Target, a NUDIX domain-containing protein from Hyphomicrobiales: MSIGKMLNFQYAALPYRKLSGTALEVMLITSRDTGRWVIPKGWPVVGEAAWDSAAREAREEAGLVGRTGRRAVGRYHYEKLLENGSSIWCMVEVFALEVEQQLASWPERDQRLTRWFVLQEAADAVDEPELGSVIRDLPNHIAPE

Starting binder: NEKKEIVEEETELTFEWFKEDVSNPKSPFYDDPEEAIIQYSIYLVAKLFNLGIFTKEELLEVQEKFLKEMKEYVEELRKRQ

Folding the sequences together gives this model.
Amino acid sequence: MSIGKMLNFQYAALPYRKLSGTALEVMLITSRDTGRWVIPKGWPVVGEAAWDSAAREAREEAGLVGRTGRRAVGRYHYEKLLENGSSIWCMVEVFALEVEQQLASWPERDQRLTRWFVLQEAADAVDEPELGSVIRDLPNHIAPE
Amino acid sequence: NEKKEIVEEETELTFEWFKEDVSNPKSPFYDDPEEAIIQYSIYLVAKLFNLGIFTKEELLEVQEKFLKEMKEYVEELRKRQ
Repeated sequence: MSIGKMLNFQYAALPYRKLSGTALEVMLITSRDTGRWVIPKGWPVVGEAAWDSAAREAREEAGLVGRTGRRAVGRYHYEKLLENGSSIWCMVEVFALEVEQQLASWPERDQRLTRWFVLQEAADAVDEPELGSVIRDLPNHIAPE
Repeated sequence: NEKKEIVEEETELTFEWFKEDVSNPKSPFYDDPEEAIIQYSIYLVAKLFNLGIFTKEELLEVQEKFLKEMKEYVEELRKRQ
């Protein structure tokens, strides 16, 4: 069975916070399927800008509120295996989210772990090499100038 | 104008990703760049449509220009083979 030729698009938030100096932390969450470390992501919604979709997924999945950039900081691919044995090729466009707070309650609180990682540890913890690269490159896309 | 800047930024970013995917042996588009042309035009138009600030005519103009650019790129790749 061939991998599907349709490019399926998702939007994700890369949640971060600034520590003292130039240090950053990134929040990762566990996937509900496998328990792998991932970032909040979901499918497009008609009439919703991509960065707003990313922000909504971060709130629903990780309880995060903050400032979302309107310019993608990168993208990554993954192959999503379906129950029928076929797969789809997904591209995930990633927007930086500077986290201002994590809410006390949110829809998926009981379904996923959330954890802050030092930047390099977050990049090493995710399975997708392209996502690891997006995480490592994050400092180049945020607030230097 | 602000709408023009948005279109230019999104088109440039999307075109860079298109070029990467048709050149990547692991991508399903490596062997079918014509399908990539279709899929990336849908992606760009969907993103702009969802901003809610473009008319149908403006979206069609963006789509036509983007399709032309991608087709020219694929033709250039084929000449190198």

All structures and binding effects described here come from computer prediction, not laboratory measurement.

## Mutant 1

Is the mutant with P28I, E35S and Q39S predicted to bind better than the starting design?

Prediction: Yes, better. In the binder's loop, I28 keeps proline's contact with target W89 and also reaches target K5. On helix 2, E35 lay against K5, while Q39 touched target M6 and L7 and hydrogen-bonded to the L7 backbone. The serines only graze this stretch. Extra nonpolar contact or reduced crowding may explain the gain. All three replacements carry forward into the reference, the best design so far.

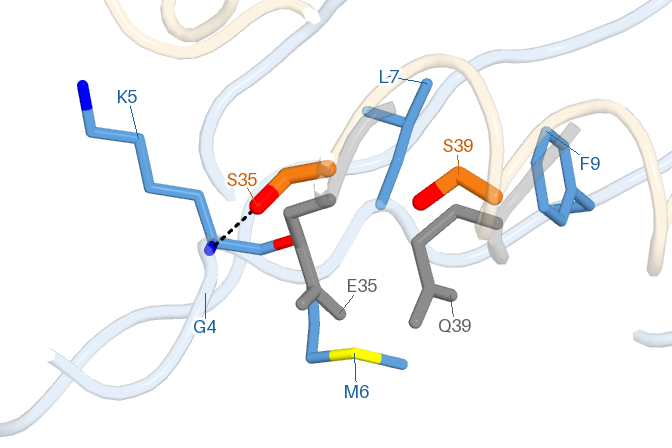
Binder Q39S and E35S beside target K5, M6, L7 and F9, with old side chains gray, new ones orange and target residues blue. The close-ups each come from a single predicted structure, whose polar contacts are dashed; the text goes by what most predictions agree on, which may be fewer bonds.

## Mutant 2

Do E20R, D21F and S39A weaken the modelled interaction?

Prediction: Yes, greatly, and no reliable complex emerges. In the reference, E20 and D21 on binder helix 1 form salt bridges with target R75, and D21 hydrogen-bonds to target H77. Removing both acids and adding a positive charge probably matters more than trimming the lightly engaged S39.

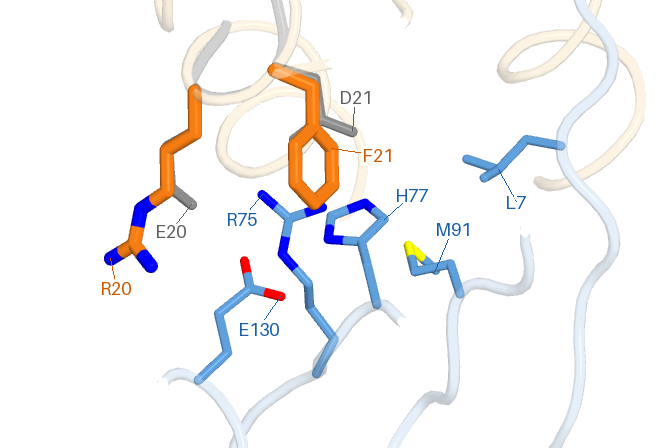
D21F and E20R, overlaid on the reference pose, near target R75 and H77.

## Mutant 3

Are I28V, K47A and N50V together predicted to be beneficial, detrimental or neutral?

Prediction: Strongly detrimental, with no dependable binding pose. On binder helix 2, K47 pairs with target E93, while N50 rests against target V46 and G47 and hydrogen-bonds to the G47 backbone. Alanine and valine side chains can make neither polar link. Shortening binder I28 may add to the cost.

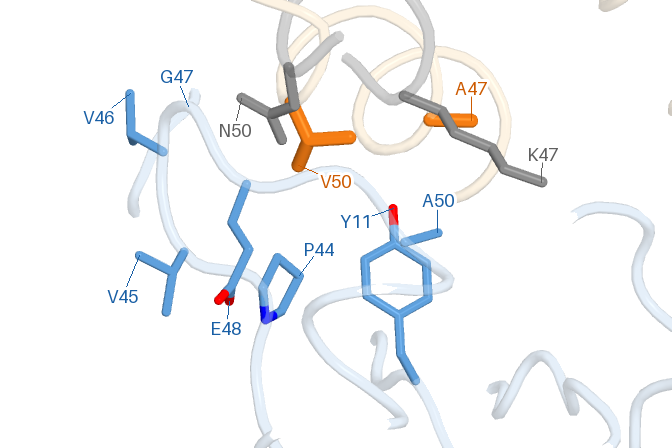
N50V and K47A near target Y11, V46, G47 and A50.

## Mutant 4

If I introduce Y40F and Y43H, does predicted binding go down?

Prediction: No, it goes up. On binder helix 2, F40 gives up tyrosine's hydrogen bond to target R75 but stays against target L7 and M91. H43 preserves contact with target F9 and Y11 and the hydrogen bond to E93, trading M91 contact for E93 contact. Binder S39 now meets F9, so the smaller side chains may let the helix settle closer. Both replacements join the reference.

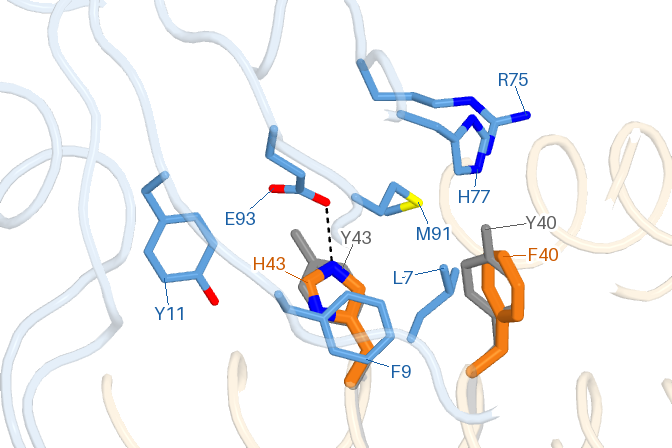
Y43H and Y40F among target L7, F9, Y11, R75, M91 and E93.

## Mutant 5

Is modelled binding improved by D32T and S35Q?

Prediction: It appears not; binding worsens sharply. In the reference, binder D32 brushes target K5 and S35 sits against it. Neither new residue holds a steady contact, and the binder shifts, separating I28 and F29 from K5 and S39 from target F9. The lost negative charge or the added bulk could be responsible.

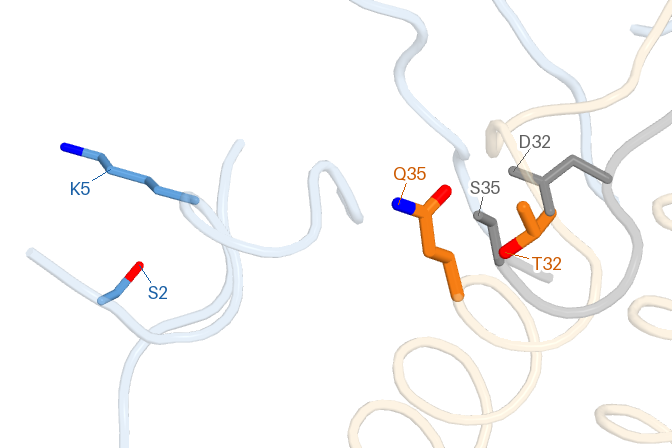
S35Q and D32T near target S2 and K5.

## Mutant 6

With I28L and H43S, is the binder predicted to be stronger or weaker than the reference?

Prediction: Much weaker, and its placement becomes uncertain. Serine is probably too short to replace binder H43 against target F9, Y11 and E93. Leucine also reshapes the loop side chain lying against target K5 and W89, so either change may contribute.

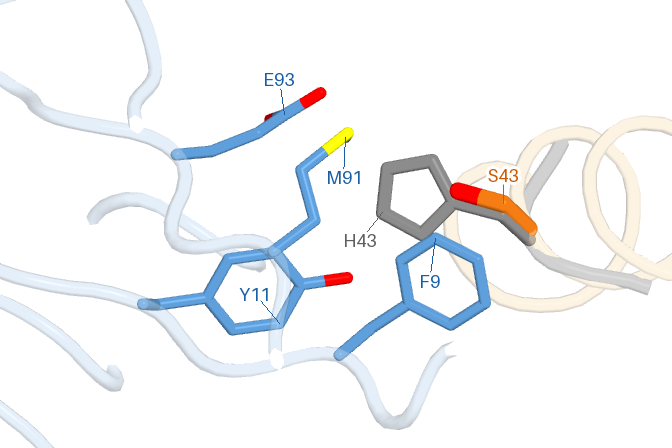
H43S, overlaid on the reference pose, near target F9, Y11 and E93.

## Mutant 7

Is the mutant with E12K, W17Y and H43F predicted to be the better binder?

Prediction: No, comparable, so the reference stays. Binder position 12 has no steady target contact either way. On helix 1, Y17 keeps tryptophan's contacts with target R75, M91 and E93 and its backbone hydrogen bond involving R75, loses G74, and adds a hydrogen bond to E93. F43 gives up its own bond to E93 and exchanges target Y11 for M91. These gains and losses may cancel.

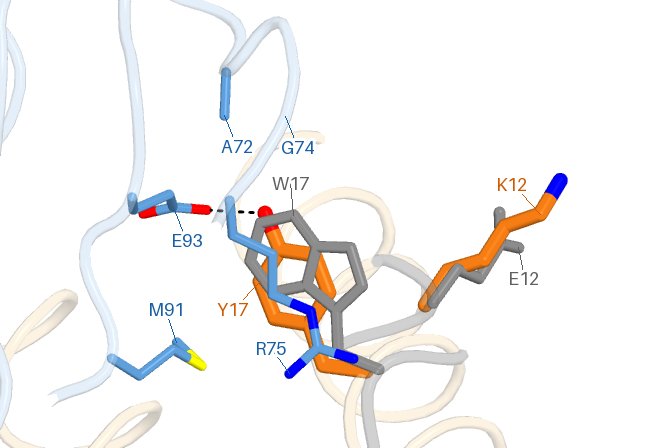
W17Y and E12K, with target G74, R75, M91 and E93.

## Mutant 8

Do W17L, I28L and F49L weaken the predicted interaction?

Prediction: Yes, severely. Binder L17 still touches target R75, M91 and E93, but loses G74 and the hydrogen bond to R75. L28 stays by target W89 and swaps packing against K5 for a backbone hydrogen bond. L49 loses a faint contact with target V46. Since the Y17 mutant holds up, position 17 may need a flat aromatic ring, though this is not isolated.

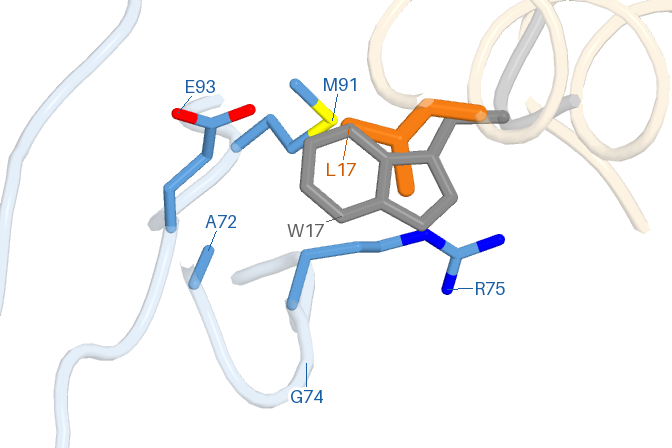
W17L against target G74, R75, M91 and E93.

## Mutant 9

Which label fits the predicted effect of W17Y, D21W and N50L: beneficial, detrimental or neutral?

Prediction: Highly detrimental; the model cannot place the binder with confidence. Y17 is tolerated in mutant 7, which casts suspicion on the other replacements. They remove binder D21's links to target R75 and H77 and binder N50's hydrogen bond to the target G47 backbone.

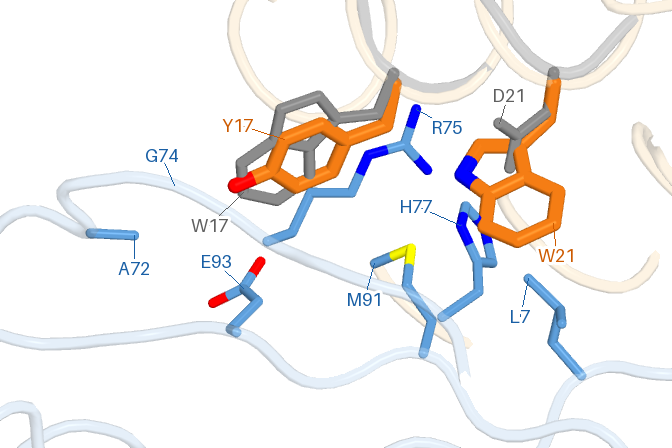
W17Y and D21W, overlaid on the reference pose, near target R75, H77, M91 and E93.

## Mutant 10

If I make I28V, F29Y and I38P, does modelled binding go down?

Prediction: Yes, it drops. Binder V28 touches target W89 but no longer K5. Y29 keeps phenylalanine's contacts with target K5 and L7 and adds hydrogen bonds to their backbone. Binder position 38 has no steady target contact, but proline there may distort helix 2 and mask any benefit from Y29.

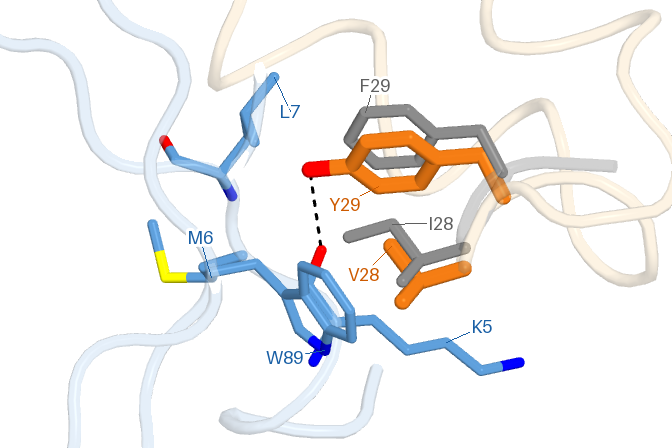
F29Y and I28V beside target K5, L7 and W89.

## Mutant 11

Do E20D and H43N improve this binder in the model?

Prediction: It appears not; little changes, and neither is kept. The shorter binder D20 loses the salt bridge and only skims target R75, perhaps tolerably because binder D21 remains. N43 loses target Y11 but retains F9 and the hydrogen bond to E93, suggesting that a ring is not essential here.

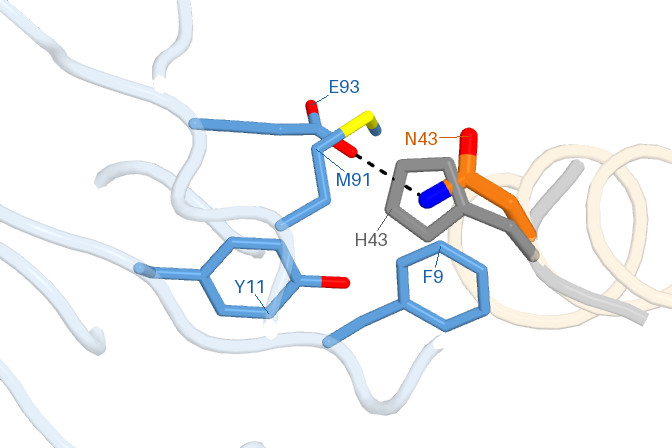
H43N near target F9, Y11 and E93.

## Mutant 12

Do H43R and N50Y give a stronger or a weaker predicted binder than the reference?

Prediction: A far weaker one, without a trustworthy pose. Arginine could pair with target E93, but may be too long for binder H43's place beside target F9 and Y11. Tyrosine meanwhile removes the binder amide that bonds to target G47.

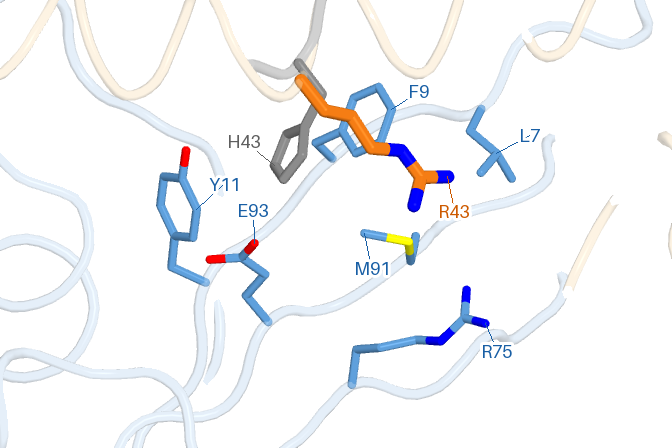
H43R, overlaid on the reference pose, near target F9, Y11 and E93.

## Mutant 13

Is the mutant with F29L and F40L predicted to bind better?

Prediction: No, worse. Binder L29 keeps target L7 but loses K5, and L40 keeps target M91 but loses L7. Binder I28, S39 and H43 also shed contacts, and D21 approaches the like-charged target E130. Leucine apparently covers this surface less well than phenylalanine at one or both positions.

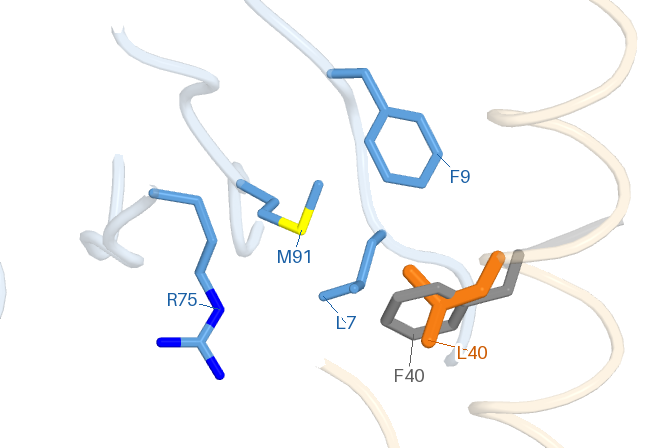
F40L near target L7, F9 and M91.

## Mutant 14

Do I28W, H43F and N50Y weaken the computed interaction?

Prediction: Yes, by a wide margin. Binder W28 spreads across target K5, M6, L7 and W89, and F43 sits much as in mutant 7. Y50 touches target P44, V45 and V46 but loses the hydrogen bond to G47. That loss is a plausible cause, since every mutant replacing N50 fares badly, though always alongside other replacements.

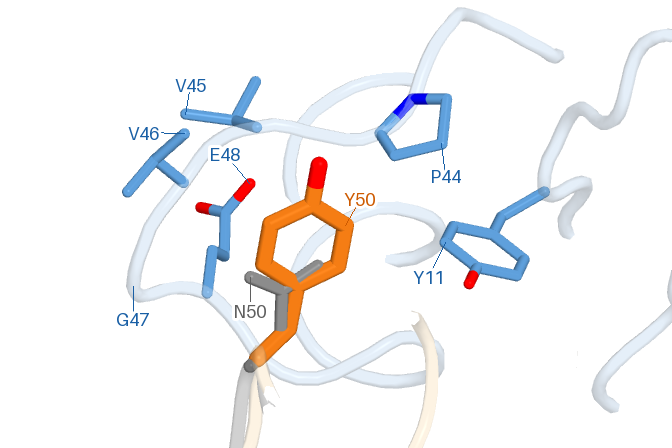
N50Y along target P44, V45, V46 and G47.

## Mutant 15

Is the predicted effect of L13V, I28Y and F29R beneficial, detrimental or neutral?

Prediction: Very detrimental, leaving no convincing complex. Binder L13 only grazes target A72, so the loop is the likelier cause. R29 brings a positive charge to where F29 lies against target K5 and L7, and Y28 adds bulk beside target W89.

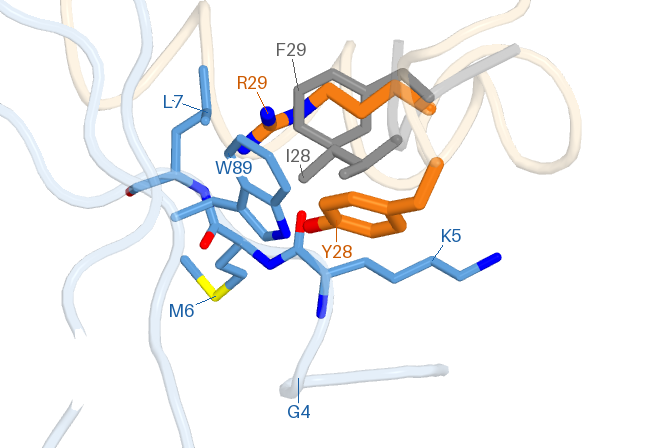
I28Y and F29R, overlaid on the reference pose, near target K5, L7 and W89.

## Mutant 16

If I introduce L13I and K47L, does predicted binding fall?

Prediction: Yes, steeply, and no pose is well supported. L13I is a mild change at the interface's edge. Binder K47, however, lies against target Y11 and forms a salt bridge with E93, which leucine cannot do. Together with mutant 3, this suggests that the charge matters.

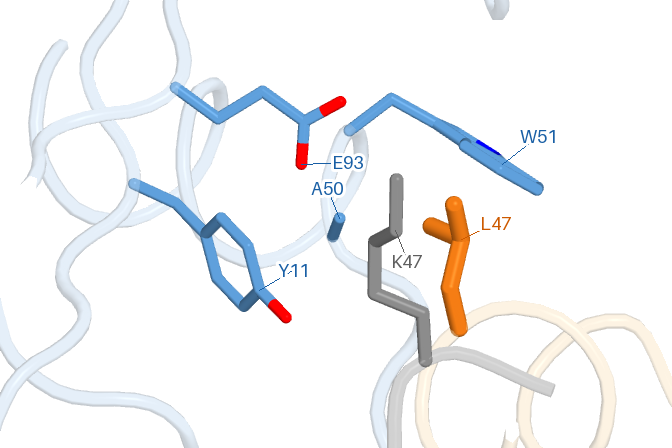
K47L near target Y11 and E93.

## What the target wants

The best design is mutant 4, carrying P28I, E35S, Q39S, Y40F and Y43H. Its modelled interface is confident, and it is predicted to bind far better than the start.

Final binder: NEKKEIVEEETELTFEWFKEDVSNPKSIFYDDPESAIISFSIHLVAKLFNLGIFTKEELLEVQEKFLKEMKEYVEELRKRQ

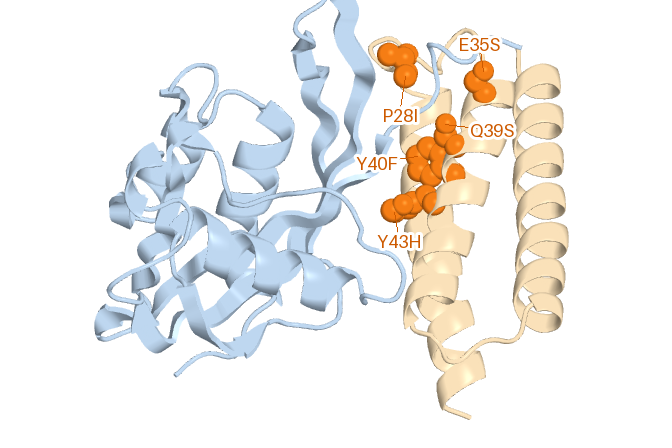
The final complex, with the target pale blue, the binder pale orange and side chains that differ from the start as orange spheres.

The predictions favor a nonpolar center: an aromatic residue at binder position 17 against target R75, M91 and E93, phenylalanine at 29 and 40 around target L7, and isoleucine at 28 against target K5 and W89. Small serines suit binder positions 35 and 39. Histidine fits at 43, beside target F9, Y11 and E93, with asparagine or phenylalanine tolerated in some combinations.

Around that center, they favor matched polar partners: acids at binder 20 and especially 21 for target R75, lysine at 47 for target E93, and asparagine at 50 for the target G47 backbone. They disfavor nonpolar substitutes for those partners, leucine in place of the central aromatics, arginine facing target R75 or K5, and proline within helix 2. Because every mutant combines replacements, these preferences at individual positions remain inferences.